The target is a bacterial FeoA-like domain, from a family of small proteins associated with ferrous iron transport. Its site for this binder spans a face of strands, the adjoining loop and part of a helix.

The target's sequence is: MCLLHMKVGEMACIDALNVNSELKKRLNALGFIRDTNICIKNFGLFKSTVQVMINHSFIALRKSEASLIEVHKI

The starting design, a helical minibinder of 80 residues, is: MDPKLIRQIISDASFVVRVAYSSKEGDEFAERLNKMPTREALRSVLAMFERLENDGVKLMPGSQDQFDLVKRVVEELLAQ

The two are predicted to dock like this:
Amino acid sequence: MCLLHMKVGEMACIDALNVNSELKKRLNALGFIRDTNICIKNFGLFKSTVQVMINHSFIALRKSEASLIEVHKI
Amino acid sequence: MDPKLIRQIISDASFVVRVAYSSKEGDEFAERLNKMPTREALRSVLAMFERLENDGVKLMPGSQDQFDLVKRVVEELLAQ
């Protein structure tokens, strides 16, 4: 399933990043790597962003980026 | 003004401050905004965002989108 379809408060595990190489590099540097756990913290104004916690950091992802991140619920 | 919209604006604005500066500054900003009359809070958001720009803060694309959208919505509300 994609990250965009998770619910607030759910824990997810990253399966794949289907994003362009530039974004993939930036996300990898922030810890968005296969098998990493993330927590869904909130959705932004008009559901424009997905706000997550990963490795003790808060990151806001664009809706379009979140739709390209494959996860499974844990 | 719609209270749900105002709460979401404050939430997003404070999140931008958290990632730009620190969790403490973001939390303190949200607390201050919640104690103000609504229009004053909206003006304070614009002032804080101007500070971010003047400080040259670089935001990840998602947080830049939060910044841009919040700013536009606040400006529209204040123009009413």

Every structure and binding outcome here is a computational prediction, and none is measured. Each round alters the template, meaning the best design so far, and is judged against it.

What happens with D65W, which replaces a helix 4 aspartate that lies against the target's Arg62 and forms a salt bridge with it? The variant is expected to be a weaker binder, so the template stays. Trp65 still rests on Arg62, but its neutral ring cannot pair with the positive charge. The extra surface apparently does not repay the lost salt bridge.

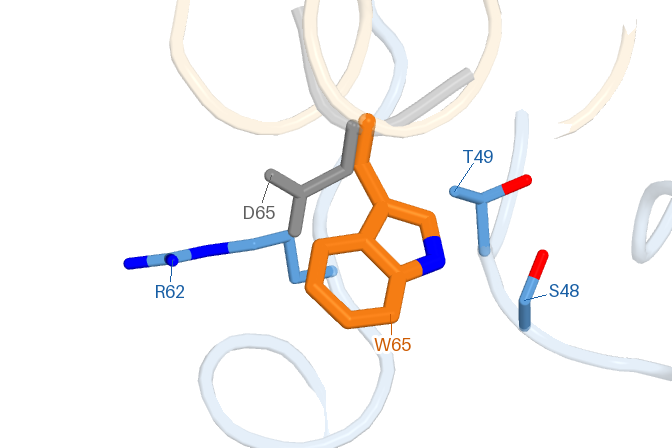
D65W beside the target's Ser48, Thr49 and Arg62, with the old side chain gray, the new one orange and target residues blue. In every panel, a dashed line is a polar contact in that particular model; only those that persist from model to model count as bonds in the text.

How do F15H, S63N and V73F fare together? Phe15, in helix 1, lies across the target's Gln51, Phe58, Ile59 and Ala60, while in helix 4 Ser63 grazes target Ala60 and Val73 meets target Phe46. A much weaker binder is predicted, and the template is kept. The variant cannot be placed reliably on the target. Histidine may be too polar for the largely nonpolar patch under Phe15, though either accompanying change could contribute.

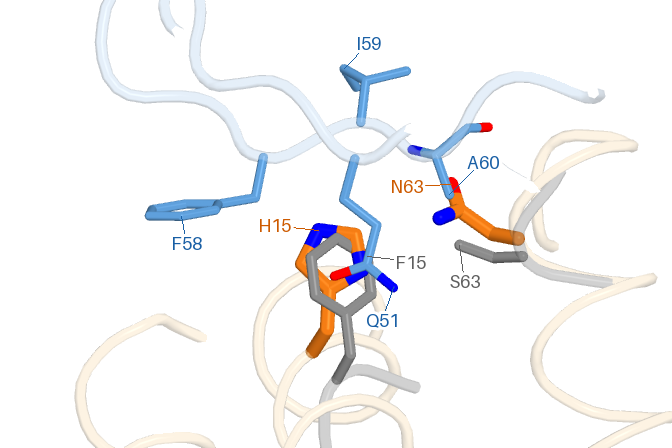
F15H and S63N near the target's Gln51, Phe58, Ile59 and Ala60.

What about Q66I alone, at a helix 4 glutamine that rests on the target's Thr49? This design is expected to be a stronger binder and becomes the template. Ile66 touches both Thr49 and Gln51 of the target, although the binder's Pro61 loses contact with target Arg62. Polar side chains have carbon atoms that can be buried too, and a compact, branched hydrophobic residue probably covers these better than flexible glutamine does.

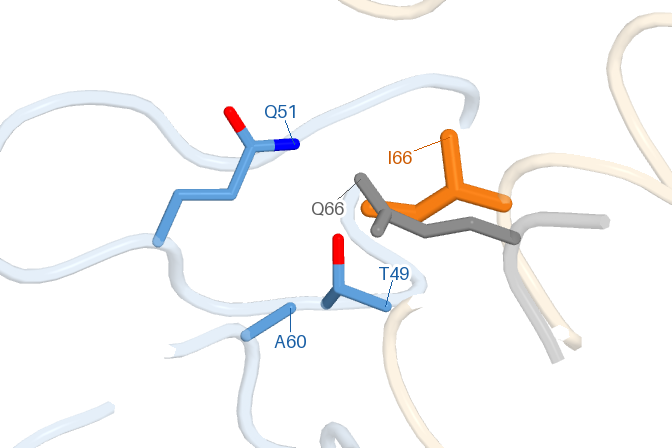
Q66I with the target's Thr49, Gln51 and Ala60.

The next round combines D12N, I66T and V70M, so what follows? Asp12, in helix 1, lies against target Gly44 and hydrogen-bonds to Gln51 and the backbone of Leu45. In helix 4, Ile66 covers target Thr49 and Gln51, and Val70 touches target Leu45. Predicted binding is far weaker, and the changes are dropped. Asn12 keeps Gly44 and Gln51 but moves its backbone bond to target Phe43. Thr66 hydrogen-bonds to Thr49 and leaves Gln51, and Met70 stays on Leu45. The altered loop bond and the smaller hydrophobic cover are both plausible costs.

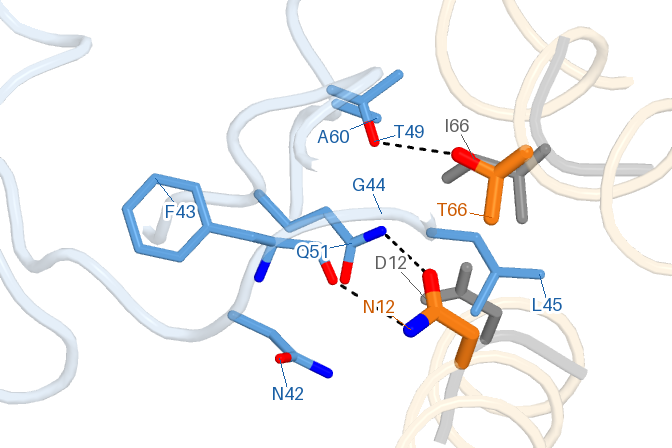
D12N and I66T among the target's Phe43, Gly44, Leu45, Thr49 and Gln51.

Where do Q8I, F15M and V70Y lead? Gln8 in helix 1 and Val70 in helix 4 both touch the target's Leu45, and Phe15 here contacts target Gln51, Phe58 and Ala60. The result is expected to be a much weaker binder, leaving the template in place. No dependable binding arrangement emerges. Losing the flat ring at position 15 could matter, as could crowding the target's loop with tyrosine.

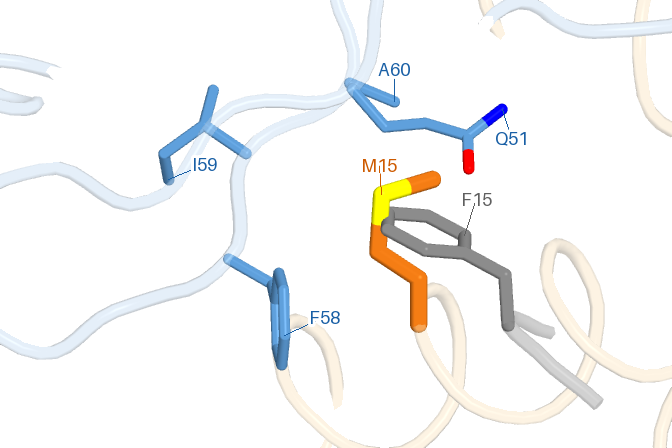
F15M beside the target's Gln51, Phe58, Ile59 and Ala60.

What comes of S44T, L52I and M60Q? Ser44 and Leu52 sit in helix 3 with no lasting target contact, and Met60, in a binder loop, touches the target's Leu30. The prediction is a stronger binder, and all three changes enter the template. Gln60 still meets Leu30, and the binder's Pro61 now reaches target Arg26, while Thr44 and Ile52 stay off the interface. The loop may settle more favorably against the target's helix, but no single change can be credited.

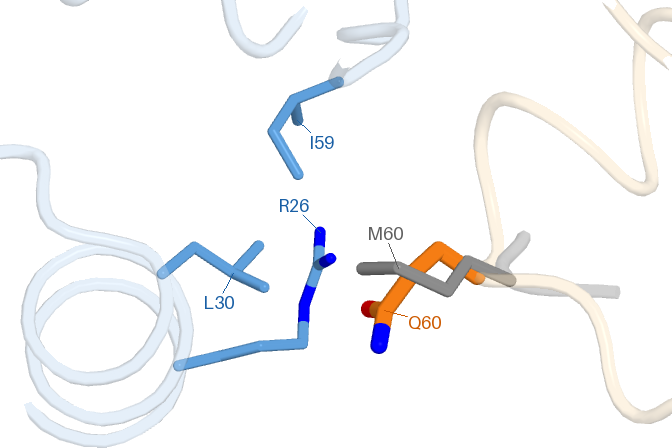
M60Q near the target's Arg26, Leu30 and Ile59.

How does the design respond to R18H, D65E and L69Y? Arg18, in helix 1, lies along the target's Phe58. In helix 4, Asp65 pairs with target Arg62, and Leu69 sits against target Leu45 and Phe46. This variant is expected to bind far more weakly and is set aside. Its position on the target is uncertain, so its contacts cannot be read. Glutamate keeps the charge but lengthens the reach, histidine is shorter than arginine, and tyrosine is bulkier than leucine. Any of these might upset the fit.

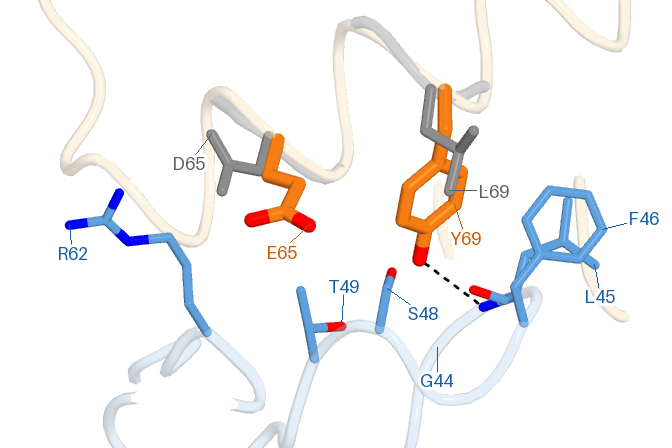
L69Y and D65E with the target's Leu45, Phe46 and Arg62.

And if the changes are S11I, F15L and I66L? Ser11, in helix 1, hydrogen-bonds to the target's Asn42, Phe15 spans target Gln51, Phe58, Ile59 and Ala60, and Ile66 rests on target Thr49 and Gln51. A much weaker binder is the computed result, so the template holds. Ile11 cannot make the hydrogen bond, Leu15 retains only Gln51, and Leu66 merely brushes its target neighbors. The binder's Val19 also leaves target Phe58. New contacts from Gln8 and Val70 to the target's loop seem not to offset this loosening over the strands.

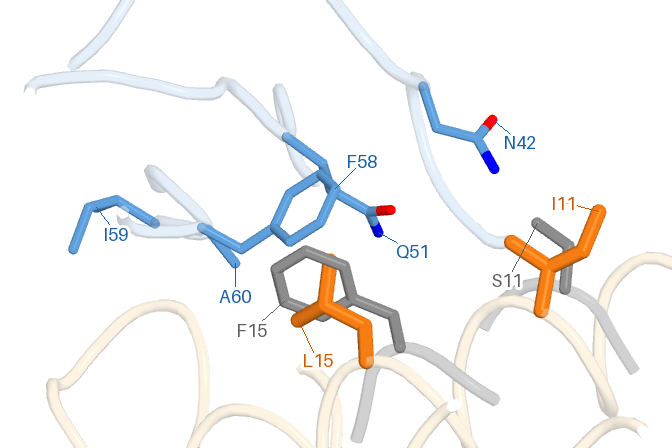
F15L and S11I beside the target's Asn42, Gln51, Phe58, Ile59 and Ala60.

What do D12S, F15L and R18L do along helix 1? Asp12 bonds to the target's Leu45 backbone and Gln51, Phe15 covers the strand patch, and Arg18 flanks target Phe58. Binding is expected to be far weaker, and none is kept. The modelling finds no trustworthy placement. Each replacement is smaller than the original, so the helix may lose polar anchoring and covered surface at once.

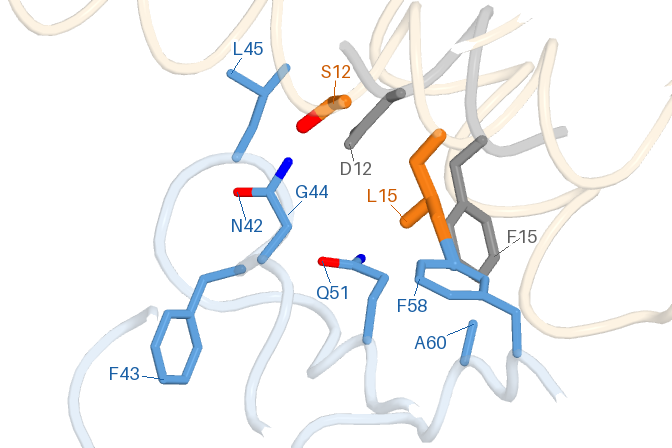
F15L and D12S near the target's Gly44, Leu45, Gln51 and Phe58.

What is the effect of Q8R, Q60R and P61S? Gln8 touches the target's Leu45, the loop residue Gln60 meets target Leu30, and Pro61, at the start of helix 4, rests on target Arg26. Together they give what is predicted to be a much weaker binder, and the template is unchanged. Arg8 only skims target Phe43 and Leu45, and Arg60 makes no lasting contact. Ser61 hydrogen-bonds to the target's Glu65 instead of resting on Arg26, and the binder's Val19 leaves target Phe58. A new hydrogen bond apparently cannot replace the close fit lost around it.

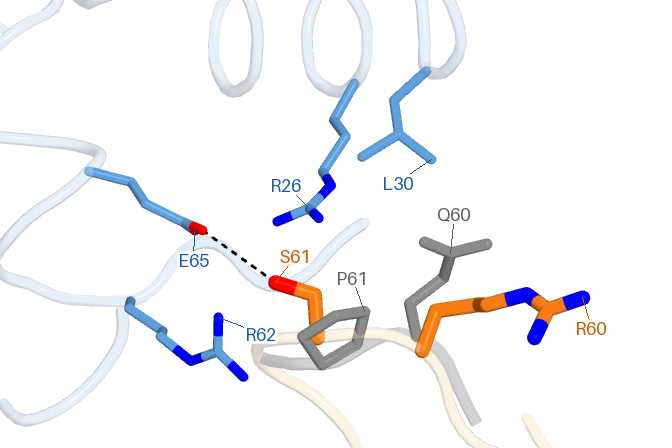
P61S and Q60R with the target's Arg26, Leu30, Arg62 and Glu65.

How do G26A, K35R and V74A turn out? Gly26 and Lys35 belong to the binder's helix 2 and Val74 to helix 4, and none is in regular contact with the target. The design is expected to be a stronger binder, and it takes over as the template. The new residues also stay off the target, so contacts do not explain the gain. Alanine favors helices more than glycine or valine does, which may steady the binder's fold.

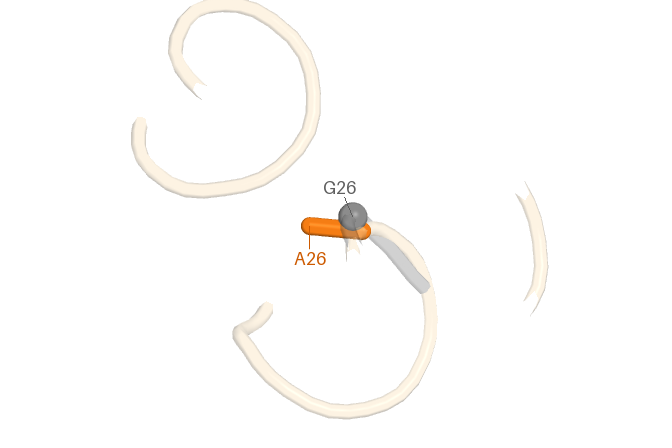
G26A in the binder, with no target residue close enough to be drawn.

What happens when helix 1 takes D12L, F15H and V19L? Asp12 holds the target's loop and Gln51, Phe15 lies on the strand patch, and Val19 touches target Phe58. The prediction points to a far weaker binder, and the template remains. No convincing complex forms in the model. Leucine's side chain cannot make the hydrogen bonds of Asp12, and histidine brings polarity to the patch, so both are reasonable suspects.

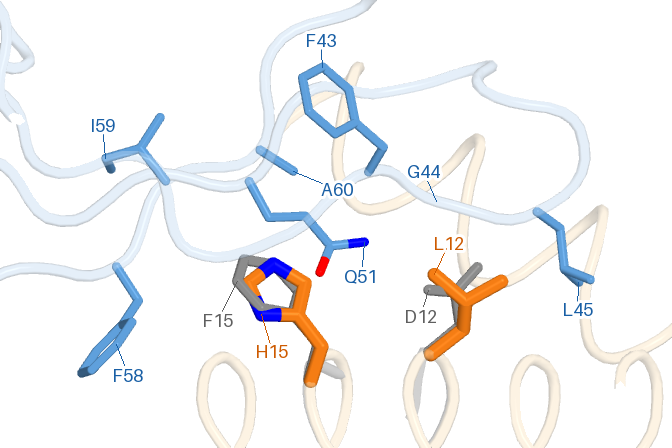
F15H and D12L, laid onto the template's pose, near the target's Gly44, Leu45, Gln51 and Phe58.

What should we expect from S11D, F15M and V70M? Ser11 bonds to the target's Asn42, Phe15 covers its usual patch, and Val70 now only grazes target Leu45. This combination is predicted to be a much weaker binder and is discarded. Met15 reaches the same target residues as phenylalanine, and Met70 settles on Leu45, but Asp11 loses the hydrogen bond. The binder's Leu5 gains target Leu45, while Ile9 loses it and Val73 leaves target Phe46. These losses may explain the drop, or a flexible chain may cover the patch less well than a ring.

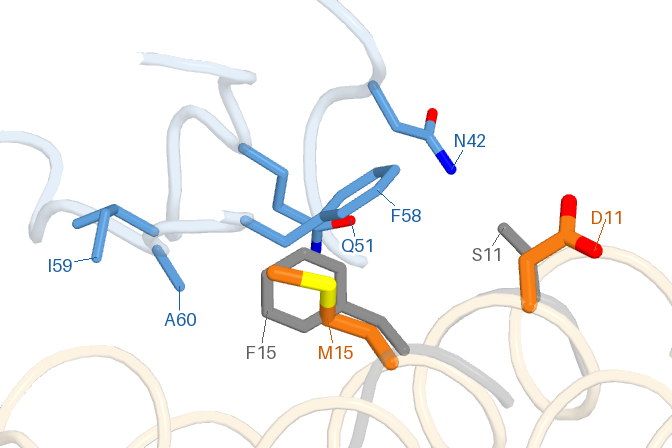
F15M and S11D beside the target's Asn42, Gln51, Phe58, Ile59 and Ala60.

How does Q60F fare alone, at the loop glutamine that touches the target's Leu30? It is expected to be a weaker binder, so Gln60 stays. Phe60 touches the same leucine and gains no new partner. The contacts offer no clear explanation, although a large, rigid ring may sit awkwardly in this loop.

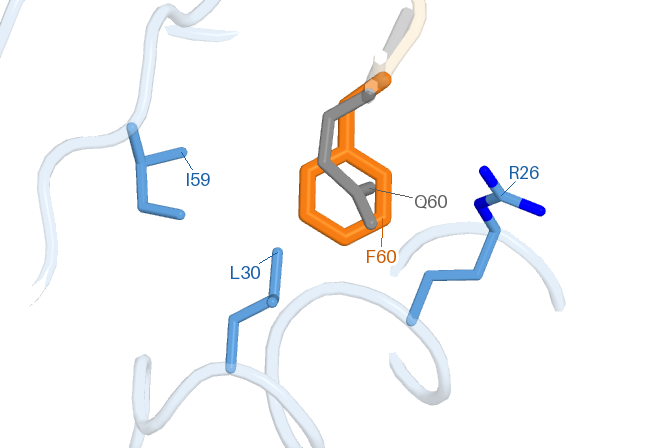
Q60F near the target's Arg26, Leu30 and Ile59.

What results from I9M, R18Q and Q60M? In helix 1, Ile9 meets the target's Leu45 and Arg18 its Phe58, while Gln60 meets target Leu30. Predicted binding is weaker, and the template is retained. Each replacement keeps its partner, Met60 adds target Ile59, and the binder's Leu5 gains target Phe46, but Val19 leaves Phe58. Thinner coverage of that ring may be the cost. The result also fits a preference for glutamine at position 60, without isolating it.

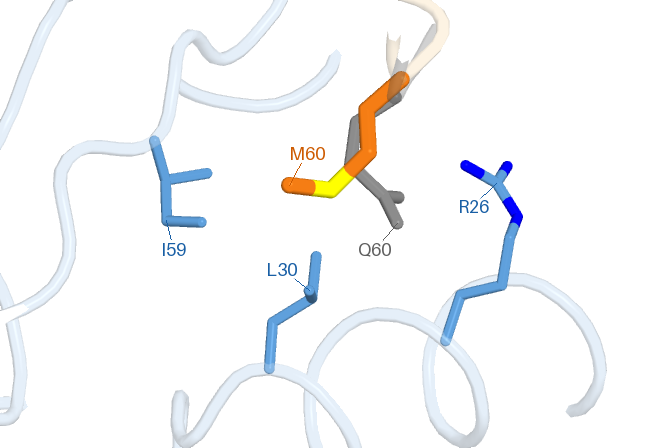
Q60M with the target's Arg26, Leu30 and Ile59.

What do V19T, E28A and I66L bring? Val19 touches the target's Phe58, Glu28 in helix 2 has no regular target partner, and Ile66 covers target Thr49 and Gln51. A weaker binder is expected, and the changes are not adopted. Thr19 keeps Phe58 and Ala28 stays off the interface, while Leu66 makes only glancing contacts from the target's loop to Gln51. Leucine fits loosely in both variants that carry it here, suggesting that isoleucine's branching close to the backbone matters.

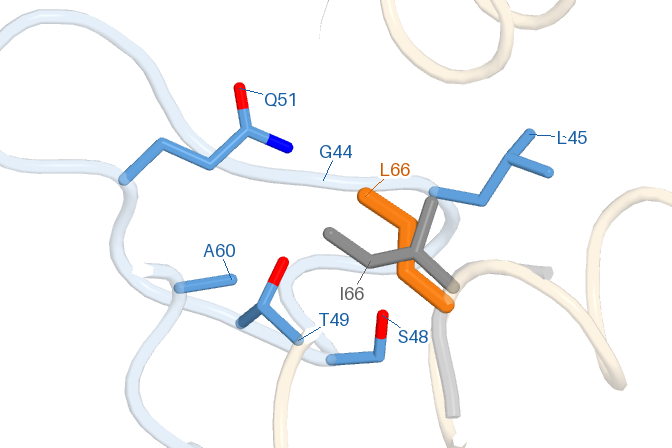
I66L among the target's Gly44, Leu45, Ser48, Thr49 and Gln51.

The best design overall carries Q66I, S44T, L52I, M60Q, G26A, K35R and V74A. It is expected to be a much stronger binder than the starting design, and its interface is modelled with confidence.

Its sequence is: MDPKLIRQIISDASFVVRVAYSSKEADEFAERLNRMPTREALRTVLAMFERIENDGVKLQPGSQDIFDLVKRVAEELLAQ

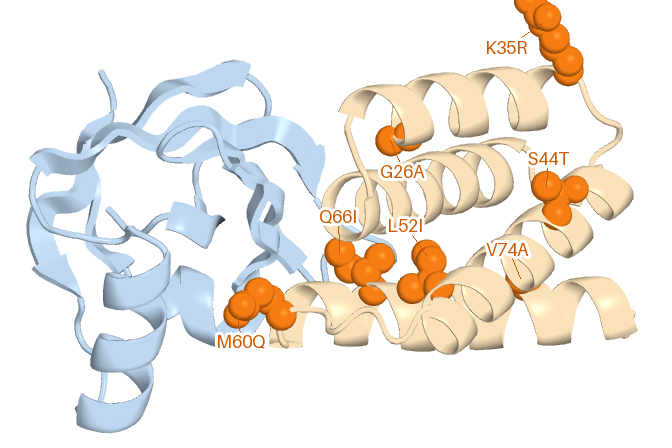
The final complex, with the target pale blue, the binder pale orange and the side chains that differ from the start shown as orange spheres.

Against this target, the predictions favor a binder with Phe15 over the strand patch, and Arg18 and Val19 flanking target Phe58. They favor Asp12 bonding to the target's Leu45 backbone and Gln51, and Ser11 bonding to its Asn42. Every variant that replaces Phe15, Asp12 or Ser11 is predicted to be much weaker, though always with other changes present.

Single changes give the clearest support for a negatively charged Asp65 facing target Arg62 and a branched, hydrophobic Ile66 over target Thr49 and Gln51. The favored design also surrounds the target's Leu45 and Phe46 with aliphatic Ile9, Leu69 and Val73, helped by Gln8, and sets Gln60 and Pro61 against the target's helix. The predictions argue against large aromatic residues at binder positions 60 and 65, and against trading snug contacts for more numerous but glancing ones. Away from the interface, they leave room for changes that may steady the binder's helices.